# Designing a nanobody against a MerR family regulator

The target is a MerR family transcriptional regulator from Lactobacillales, or possibly one domain of it. The site spans its N-terminal strand, a short loop and several helices, mixing hydrophobic and charged side chains.

Target sequence: MIIDIALLKKMSVSIGEAANITGVPIRKLRYWEDKHIIQSVDEGLNKTRKFDYYEIKKIILIKELLDEGYTLEKAAEKVAIRIKNLQEAFDKMEQSQKEEPSSD

Starting nanobody: QVQLVESGGGSVQAGGSLRLSCAASGVTSGIFAMGWFRQAPGKQREFVAAILWFNGRTYYADSVKGRFTITRDNAKNTMYLQMDSLKPEDTAVYYCNAVNLLGSAEEFGYWGQGTQVTVSS

This is the structural model for those sequences.
């Protein structure tokens, strides 16, 4: 049994909340967004930047690699692969939940 | 390494109320969200309610909006589900779930053992 993946994709936080969760300052998060390393969307009527679960996990992983001495460019490259694999794993789980037939 | 323990289940007449609790222990610093799911016999598990741990934002299934209220107590690492105006259709095993930012794709979340809620006519 796993959490609803569609719901998880709707759960998002502001850039300030992302900074508090990850320990990465807002200025760095904006810089990473400018370099297309992380991606936000405008949500709601007030166009607030939002980051979903995948983006928050990406930020955490990048920070860990930077702390280990990787450059930002190399950290972003490695993390992009790991996040792609994570997304593919969740997509398979979501398809299994939707395609699970009624027993007969 | 998060352990979840549900409590508060039981039997109640239609129209009654119950309050479920889910206490998280272990390495809880990576919790992103917690939620409640339920499964009636012979049915698929369905979402009930969820709360983002950092900011307290809540989400509800349409079938429980206005009747159920999810809350949290960050100091106790405990989530609650207040269930009011219970209907026989709410009869199910209720599972607590936590989504973690730490860990692998296969260990993305944690589940409790479940607590039975029975609503009789």
């Amino acid at each position: 049994m796993i959490i609803d993946i569609a719901l998880l994709k709707k759960m998002s936080v502001s850039i300030g909340e992302a900074a508090n969760i990850t320990g990465v300052p807002i200025r760095k998060l904006r810089y990473w967004e400018d370099k297309h390393i992380i991606q936000s969307v405008d949500e709601g009527l007030n166009k607030t930047r939002k980051f979903d679960y995948y983006e928050i996990k990406k930020i955490i992983l990048i920070k860990e690699l930077l702390d280990e001495g990787y450059t930002l460019e190399k950290a972003a490259e490695k993390v992009a692969i790991r996040i792609k694999n994570l997304q593919e794993a969740f997509d398979k789980m979501e398809q299994s939940q939707k395609e699970e037939p009624s027993s007969d | 390494q998060v352990q979840l323990v549900e409590s508060g289940g039981g039997s109640v007449q239609a129209g009654g109320s119950l309050r479920l609790s889910c206490a998280a222990s272990g390495v809880t610093s990576g919790i992103f969200a917690m939620g409640w799911f339920r499964q009636a016999p012979g049915k698929q598990r369905e979402f009930v309610a969820a709360i983002l741990w950092f900011n307290g934002r809540t989400y509800y299934a349409d079938s429980v909006k206005g009747r159920f209220t999810i809350t949290r107590d960050n100091a106790k690492n405990t989530m609650y589900l207040q269930m009011d105006s219970l209907k026989p259709e709410d009869t199910a095993v209720y599972y607590c779930n936590a989504v973690n930012l730490l860990g692998s794709a296969e260990e993305f979340g944690y589940w409790g053992q479940g607590t039975q809620v029975t609503v009789s006519s």

All structures and binding effects here are computed, not measured, and may be mistaken. Numbering runs sequentially along each chain, without an antibody scheme. Each mutant is made from, and compared with, the best so far, called the working design. Swaps are always in the binder.

## The CDR2 and CDR3 contacts

Is Phe54Trp/Tyr59Leu predicted to make a better binder?

No, it is predicted to be worse. In CDR2, Trp54 rests on target Ile21 as phenylalanine did, while Leu59 trades the tyrosine's contacts with target Leu7 and Met11 for Lys10. Uncovering that hydrophobic patch may be the cost, though the two swaps cannot be separated.

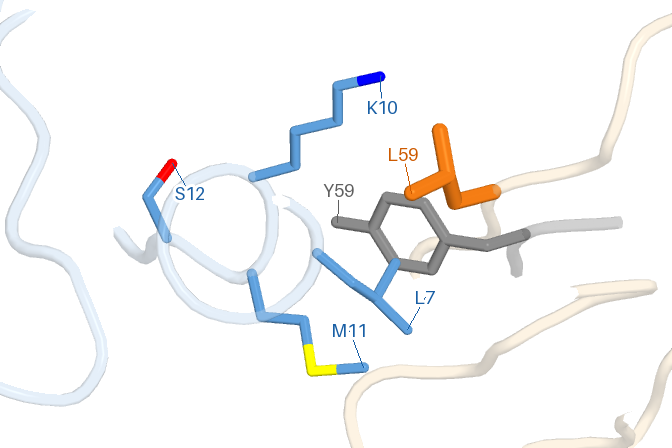
Tyr59Leu beside target Leu7, Lys10 and Met11, with the old side chain gray, the new one orange and target residues blue. Throughout, dashed lines are the polar contacts of just the one model drawn; the text counts only contacts that most of the models share.

Is Tyr59Pro/Ala105Val/Phe108Leu expected to bind more strongly?

No, it is expected to bind far more weakly. The mutant cannot be placed reliably, so its contacts are unknown. It removes two rings: Tyr59, and CDR3's Phe108, which lies against target Ile3, Leu8, Tyr53 and Phe90. Ala105 only grazes the target. Lost packing or backbone strain from proline could be responsible.

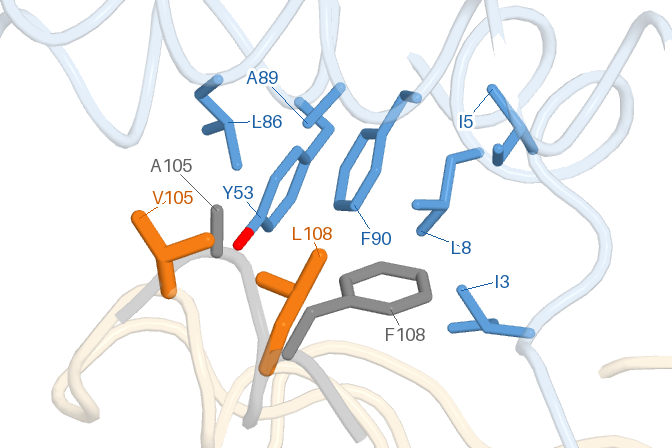
Phe108Leu and Ala105Val with target Ile3, Leu8, Tyr53 and Phe90.

Is Phe54Ile/Val99Ile/Phe108Ile modelled as a stronger binder than the working design?

Yes, it is modelled as stronger and becomes the working design. Ile54 keeps target Ile21 and adds Glu17. In CDR3, Ile99 exchanges target Ile3 for Leu8, and Ile108 exchanges Leu8 for Leu86, both staying on Tyr53. Branched aliphatic side chains may fit these surfaces more snugly, but no single swap can take the credit.

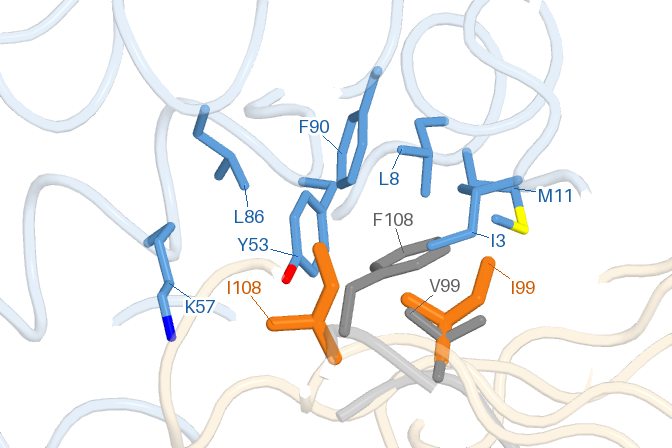
Phe108Ile and Val99Ile with target Ile3, Leu8, Tyr53, Leu86 and Phe90.

How does Asn55Ser/Tyr59Lys fare in prediction: better, worse or equivalent?

Far worse, and no dependable model of the complex emerges. In the working design, Asn55 hydrogen-bonds to target Glu17 and Tyr59 covers target Met11. Serine may be too short for that bond, and lysine would put a positive charge near target Lys10.

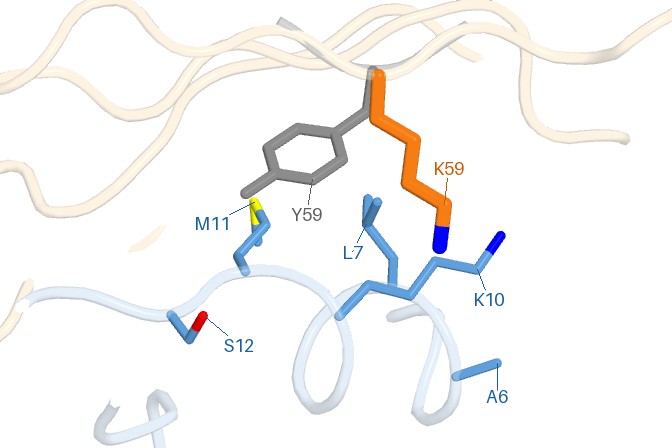
Tyr59Lys, laid onto the earlier design's pose, near target Leu7, Lys10 and Met11.

Is the computed effect of Ile54Leu/Leu101Gln/Ala105Ser beneficial, detrimental or neutral?

Strongly detrimental. In CDR3, Gln101 keeps a backbone hydrogen bond to target Lys57 but loses leucine's packing against Tyr53, Ile56 and Ile60. Leu54 lets go of target Glu17, and Ser105 makes no lasting contact. A polar amide at 101 probably suits the hydrophobic helix face poorly, although the other swaps may contribute.

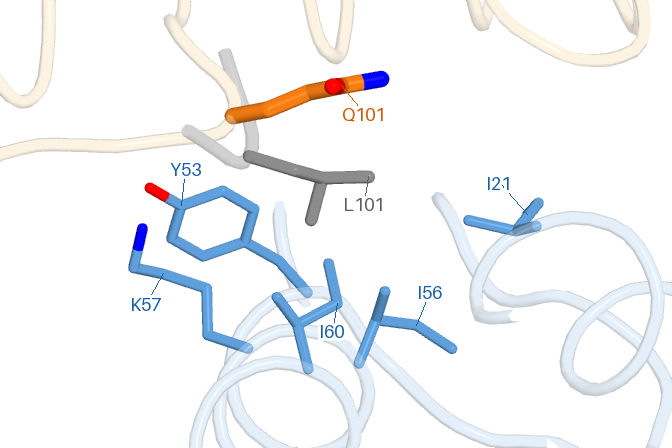
Leu101Gln with target Tyr53, Ile56, Lys57 and Ile60.

## Along the target's backbone

Is the Phe32Tyr mutant predicted to be the better binder?

No, it is predicted to be comparable, so Phe32 stays. Either ring at this CDR1 position sits against target Met11 and Tyr53. The hydroxyl adds a hydrogen bond to the Met11 backbone, which perhaps only repays the cost of taking both partners out of water.

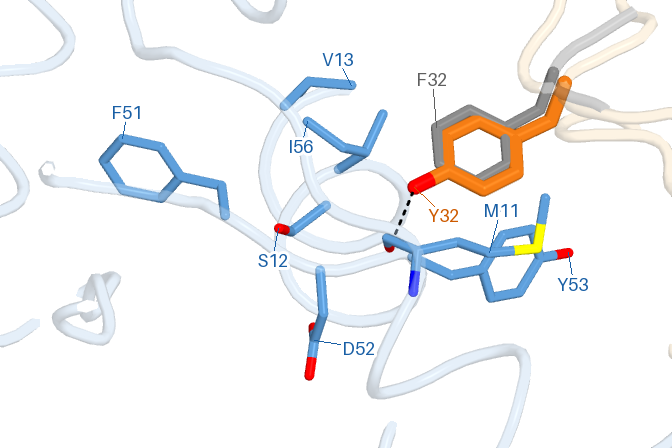
Phe32Tyr with target Met11, Ser12, Val13 and Tyr53.

Is Asn100Ser/Gly109Ser predicted to hold the target more tightly?

Yes, the prediction is tighter binding, and both CDR3 swaps are kept. Ser100 preserves the backbone hydrogen bond to target Tyr53. Where Gly109 only brushed the target, Ser109 leans on Met1 and hydrogen-bonds to the Ile2 backbone, while binder Trp111 loses its packing against Met1. The added bond to the strand is a plausible source of the gain.

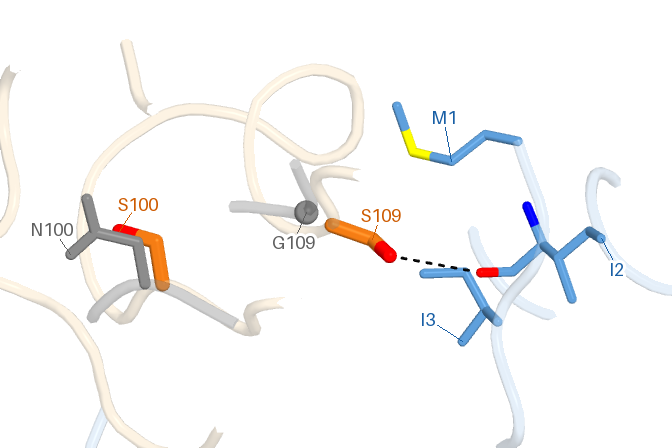
Gly109Ser and Asn100Ser, shown with target Met1, Ile2 and Ile3.

## Around target Ile21 and Met11

Is Asn55Val computed to be a stronger binder than the working design?

Yes, it is computed to be stronger and carries forward. Valine gives up the hydrogen bond to target Glu17 but still lies against that residue and now reaches Ile21. Elsewhere, binder Arg57 gains a salt bridge with Glu17. The pair seems to divide the work well, with valine covering nonpolar surface and arginine meeting the charge.

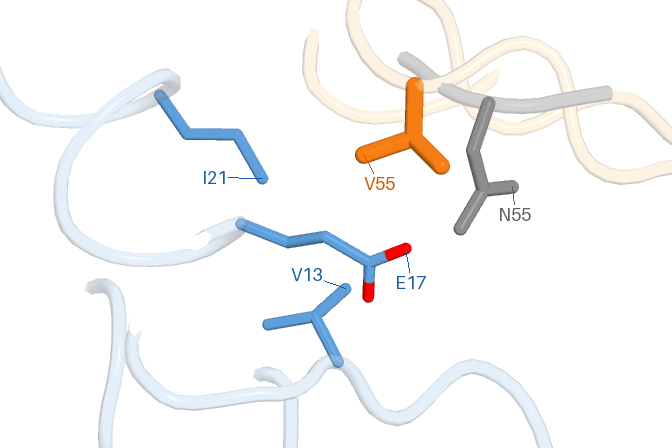
Asn55Val with target Val13, Glu17 and Ile21.

Does Gly30Arg/Ala33Ser give a better, worse or equivalent binder?

A better one in the prediction, and both CDR1 swaps join the working design. Gly30 had no stable contact, whereas Arg30 reaches target Ile60, despite coming near the positive Lys63. Ser33 touches target Met11 as alanine did, and binder Phe32 picks up target Leu8. Arginine's long aliphatic stem may supply useful packing, though that swap is not tested alone.

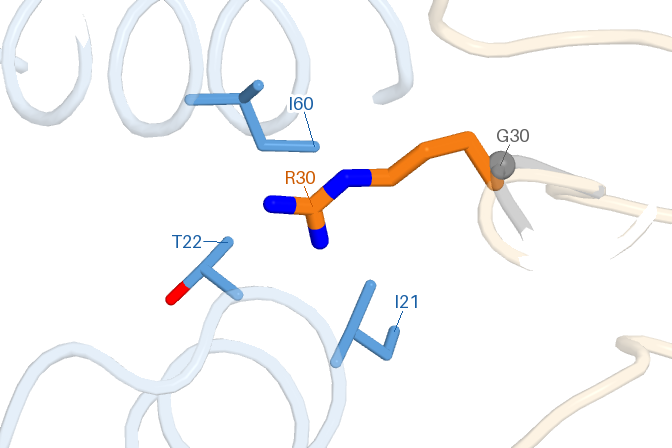
Gly30Arg with target Ile21, Thr22 and Ile60.

Which word fits Val55Asn/Tyr59Lys: beneficial, detrimental or neutral?

Detrimental, by a large predicted margin. Asn55 recovers its hydrogen bond to target Glu17 but loses valine's packing, reversing an earlier gain. Lys59 only skims target Lys10 and Met11, and binder Ser33 also leaves Met11. Both swaps probably thin the hydrophobic contact.

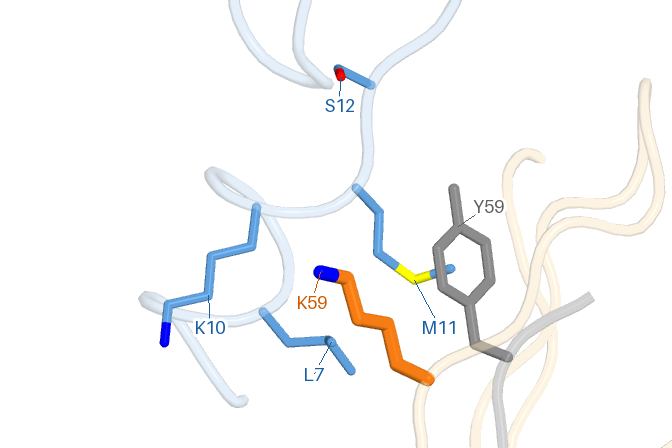
Tyr59Lys with target Leu7, Lys10, Met11 and Ser12.

## The target's N-terminal stretch and Tyr53 helix

Is Ile99Tyr/Glu106Ile predicted to improve the binder?

No, it is predicted to be worse. Tyr99 hydrogen-bonds to the backbone of target Asp4 and meets Leu8, but gives up Ile3 and Tyr53, which Ile99 contacts in the current working design. Position 106 stays peripheral with either residue. The ring may be too bulky to sit where isoleucine does.

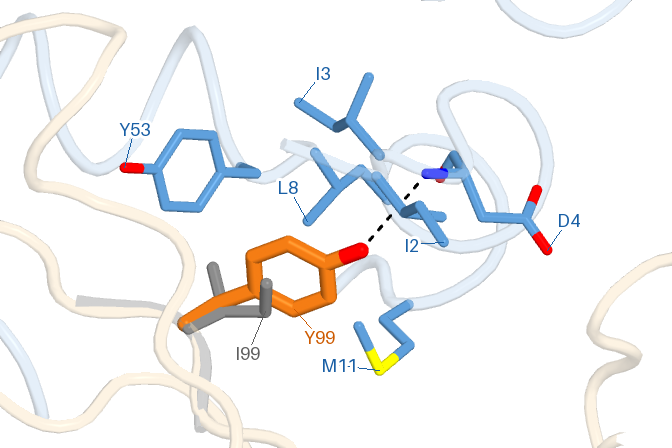
Ile99Tyr with target Ile3, Asp4, Leu8 and Tyr53.

Is Tyr59Arg expected to bind the target more strongly?

No, weaker binding is expected. Arginine loses the contact with target Met11 and sets its charge near Lys10, while binder Ala50 now touches Met11. This swap isolates position 59, and suggests that lost ring packing, repulsion or both are costly there.

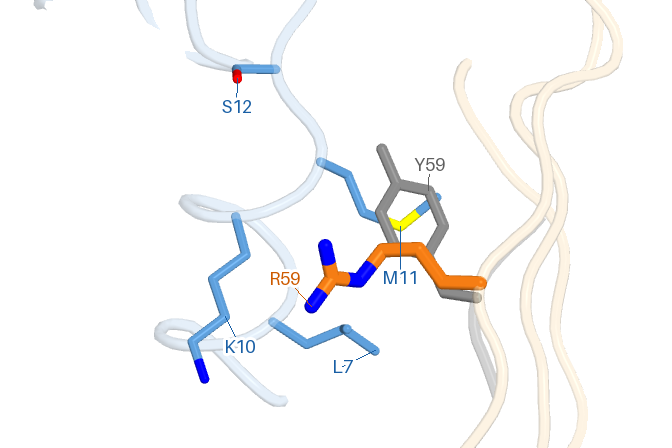
Tyr59Arg with target Leu7, Lys10 and Met11.

Is Arg57Gln modelled as stronger than the working design?

No, it is modelled as equivalent, and Arg57 remains in CDR2. Glutamine forfeits the salt bridge with target Glu17 and a hydrogen bond to the Ser12 backbone, but also removes a positive charge from beside target Lys50. The loss and the relief may roughly cancel.

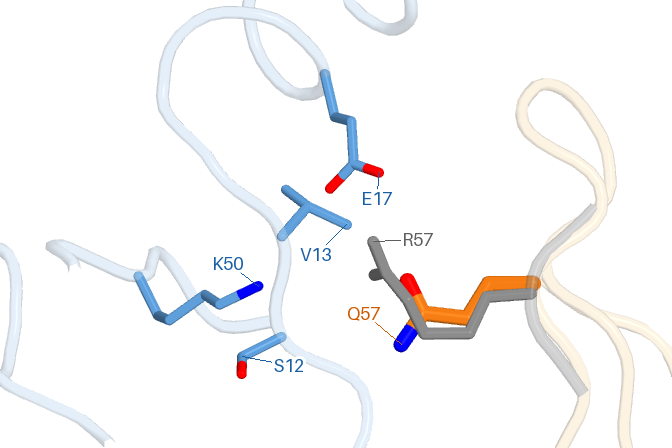
Arg57Gln with target Ser12, Glu17 and Lys50.

Is Ser33Phe/Tyr59Phe/Ser109Leu a better, worse or equivalent binder?

The prediction is far worse. Both phenylalanines still meet target Met11, and Leu109 retains target Met1 and Ile3 but loses serine's hydrogen bond to the Ile2 backbone. Binder Phe32, Phe37 and Ile99 also shed contacts. Crowding at 33 and the missing bond are both possible causes.

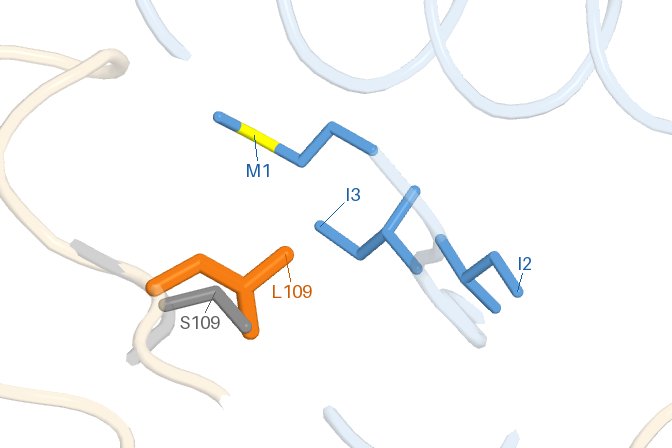
Ser109Leu with target Met1, Ile2 and Ile3.

Is Tyr59His/Ser100Thr computed to be beneficial, detrimental or neutral?

Detrimental. His59 still rests on target Met11, and Thr100 keeps the backbone hydrogen bond to target Tyr53, so the contacts do not explain the result.

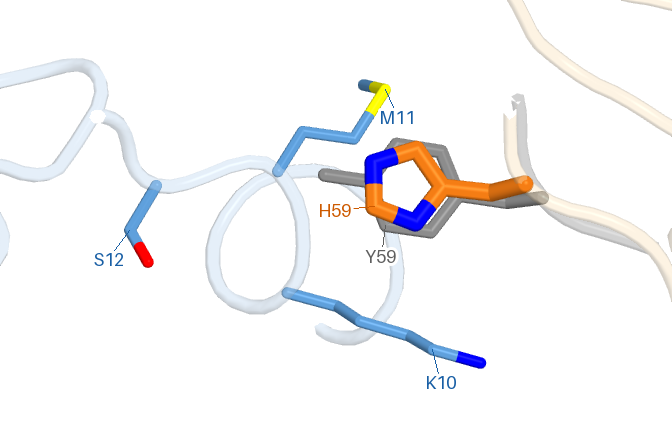
Tyr59His with target Lys10, Met11 and Ser12.

Is Ser100Glu/Glu106Gly predicted to be the better binder?

No, it is predicted to be much worse. Glu100 loses the backbone bond to target Tyr53, and Gly106, like the glutamate it replaces, hardly meets the target. Binder Ser104 and Glu107 gain hydrogen bonds to target Glu64 and Tyr53 respectively, but binder Arg30, Phe32 and Ile99 lose packing. CDR3 seems to rearrange at the expense of hydrophobic contact.

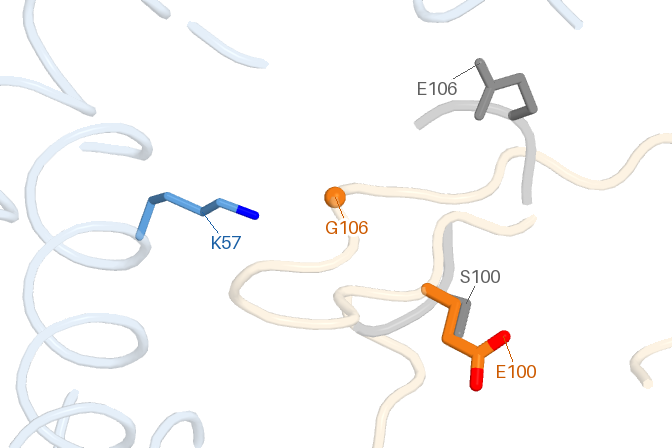
Glu106Gly and Ser100Glu with target Lys57, the old binder laid onto the new pose.

## The whole interface

The best design carries Gly30Arg/Ala33Ser/Phe54Ile/Asn55Val/Val99Ile/Asn100Ser/Phe108Ile/Gly109Ser and is predicted to bind far better than the starting nanobody.

Final sequence: QVQLVESGGGSVQAGGSLRLSCAASGVTSRIFSMGWFRQAPGKQREFVAAILWIVGRTYYADSVKGRFTITRDNAKNTMYLQMDSLKPEDTAVYYCNAISLLGSAEEISYWGQGTQVTVSS

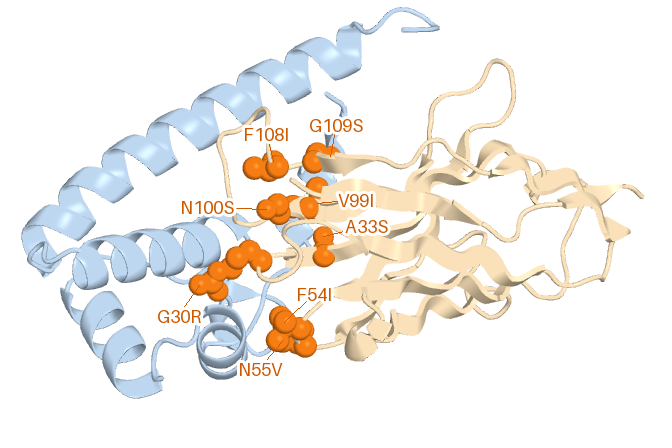
The final complex, with the target pale blue, the binder pale orange and side chains that differ from the start as orange spheres.

What does this target want from a binder?

The predictions favor compact hydrophobic side chains against its helices: Ile54 and Val55 on target Ile21, Ile99 and Ile108 around target Tyr53, and Leu101 along target Ile56 and Ile60. They also favor keeping Phe32 and Tyr59 over target Met11, with a small residue at 33 and Arg30 reaching target Ile60. Serine suits 100, whose backbone bonds to target Tyr53, and 109, which bonds to the target's N-terminal strand. Tyrosine at 32 and glutamine at 57 are tolerated.

The predictions disfavor replacing Tyr59, as every such mutant fares worse, though only arginine is tried alone. With less certainty, because the swaps come in groups, they also argue against large rings at 33 or 99, glutamate at 100, glutamine at 101 and leucine at 109. On this surface, they repeatedly favor keeping hydrophobic packing over trading it for a hydrogen bond.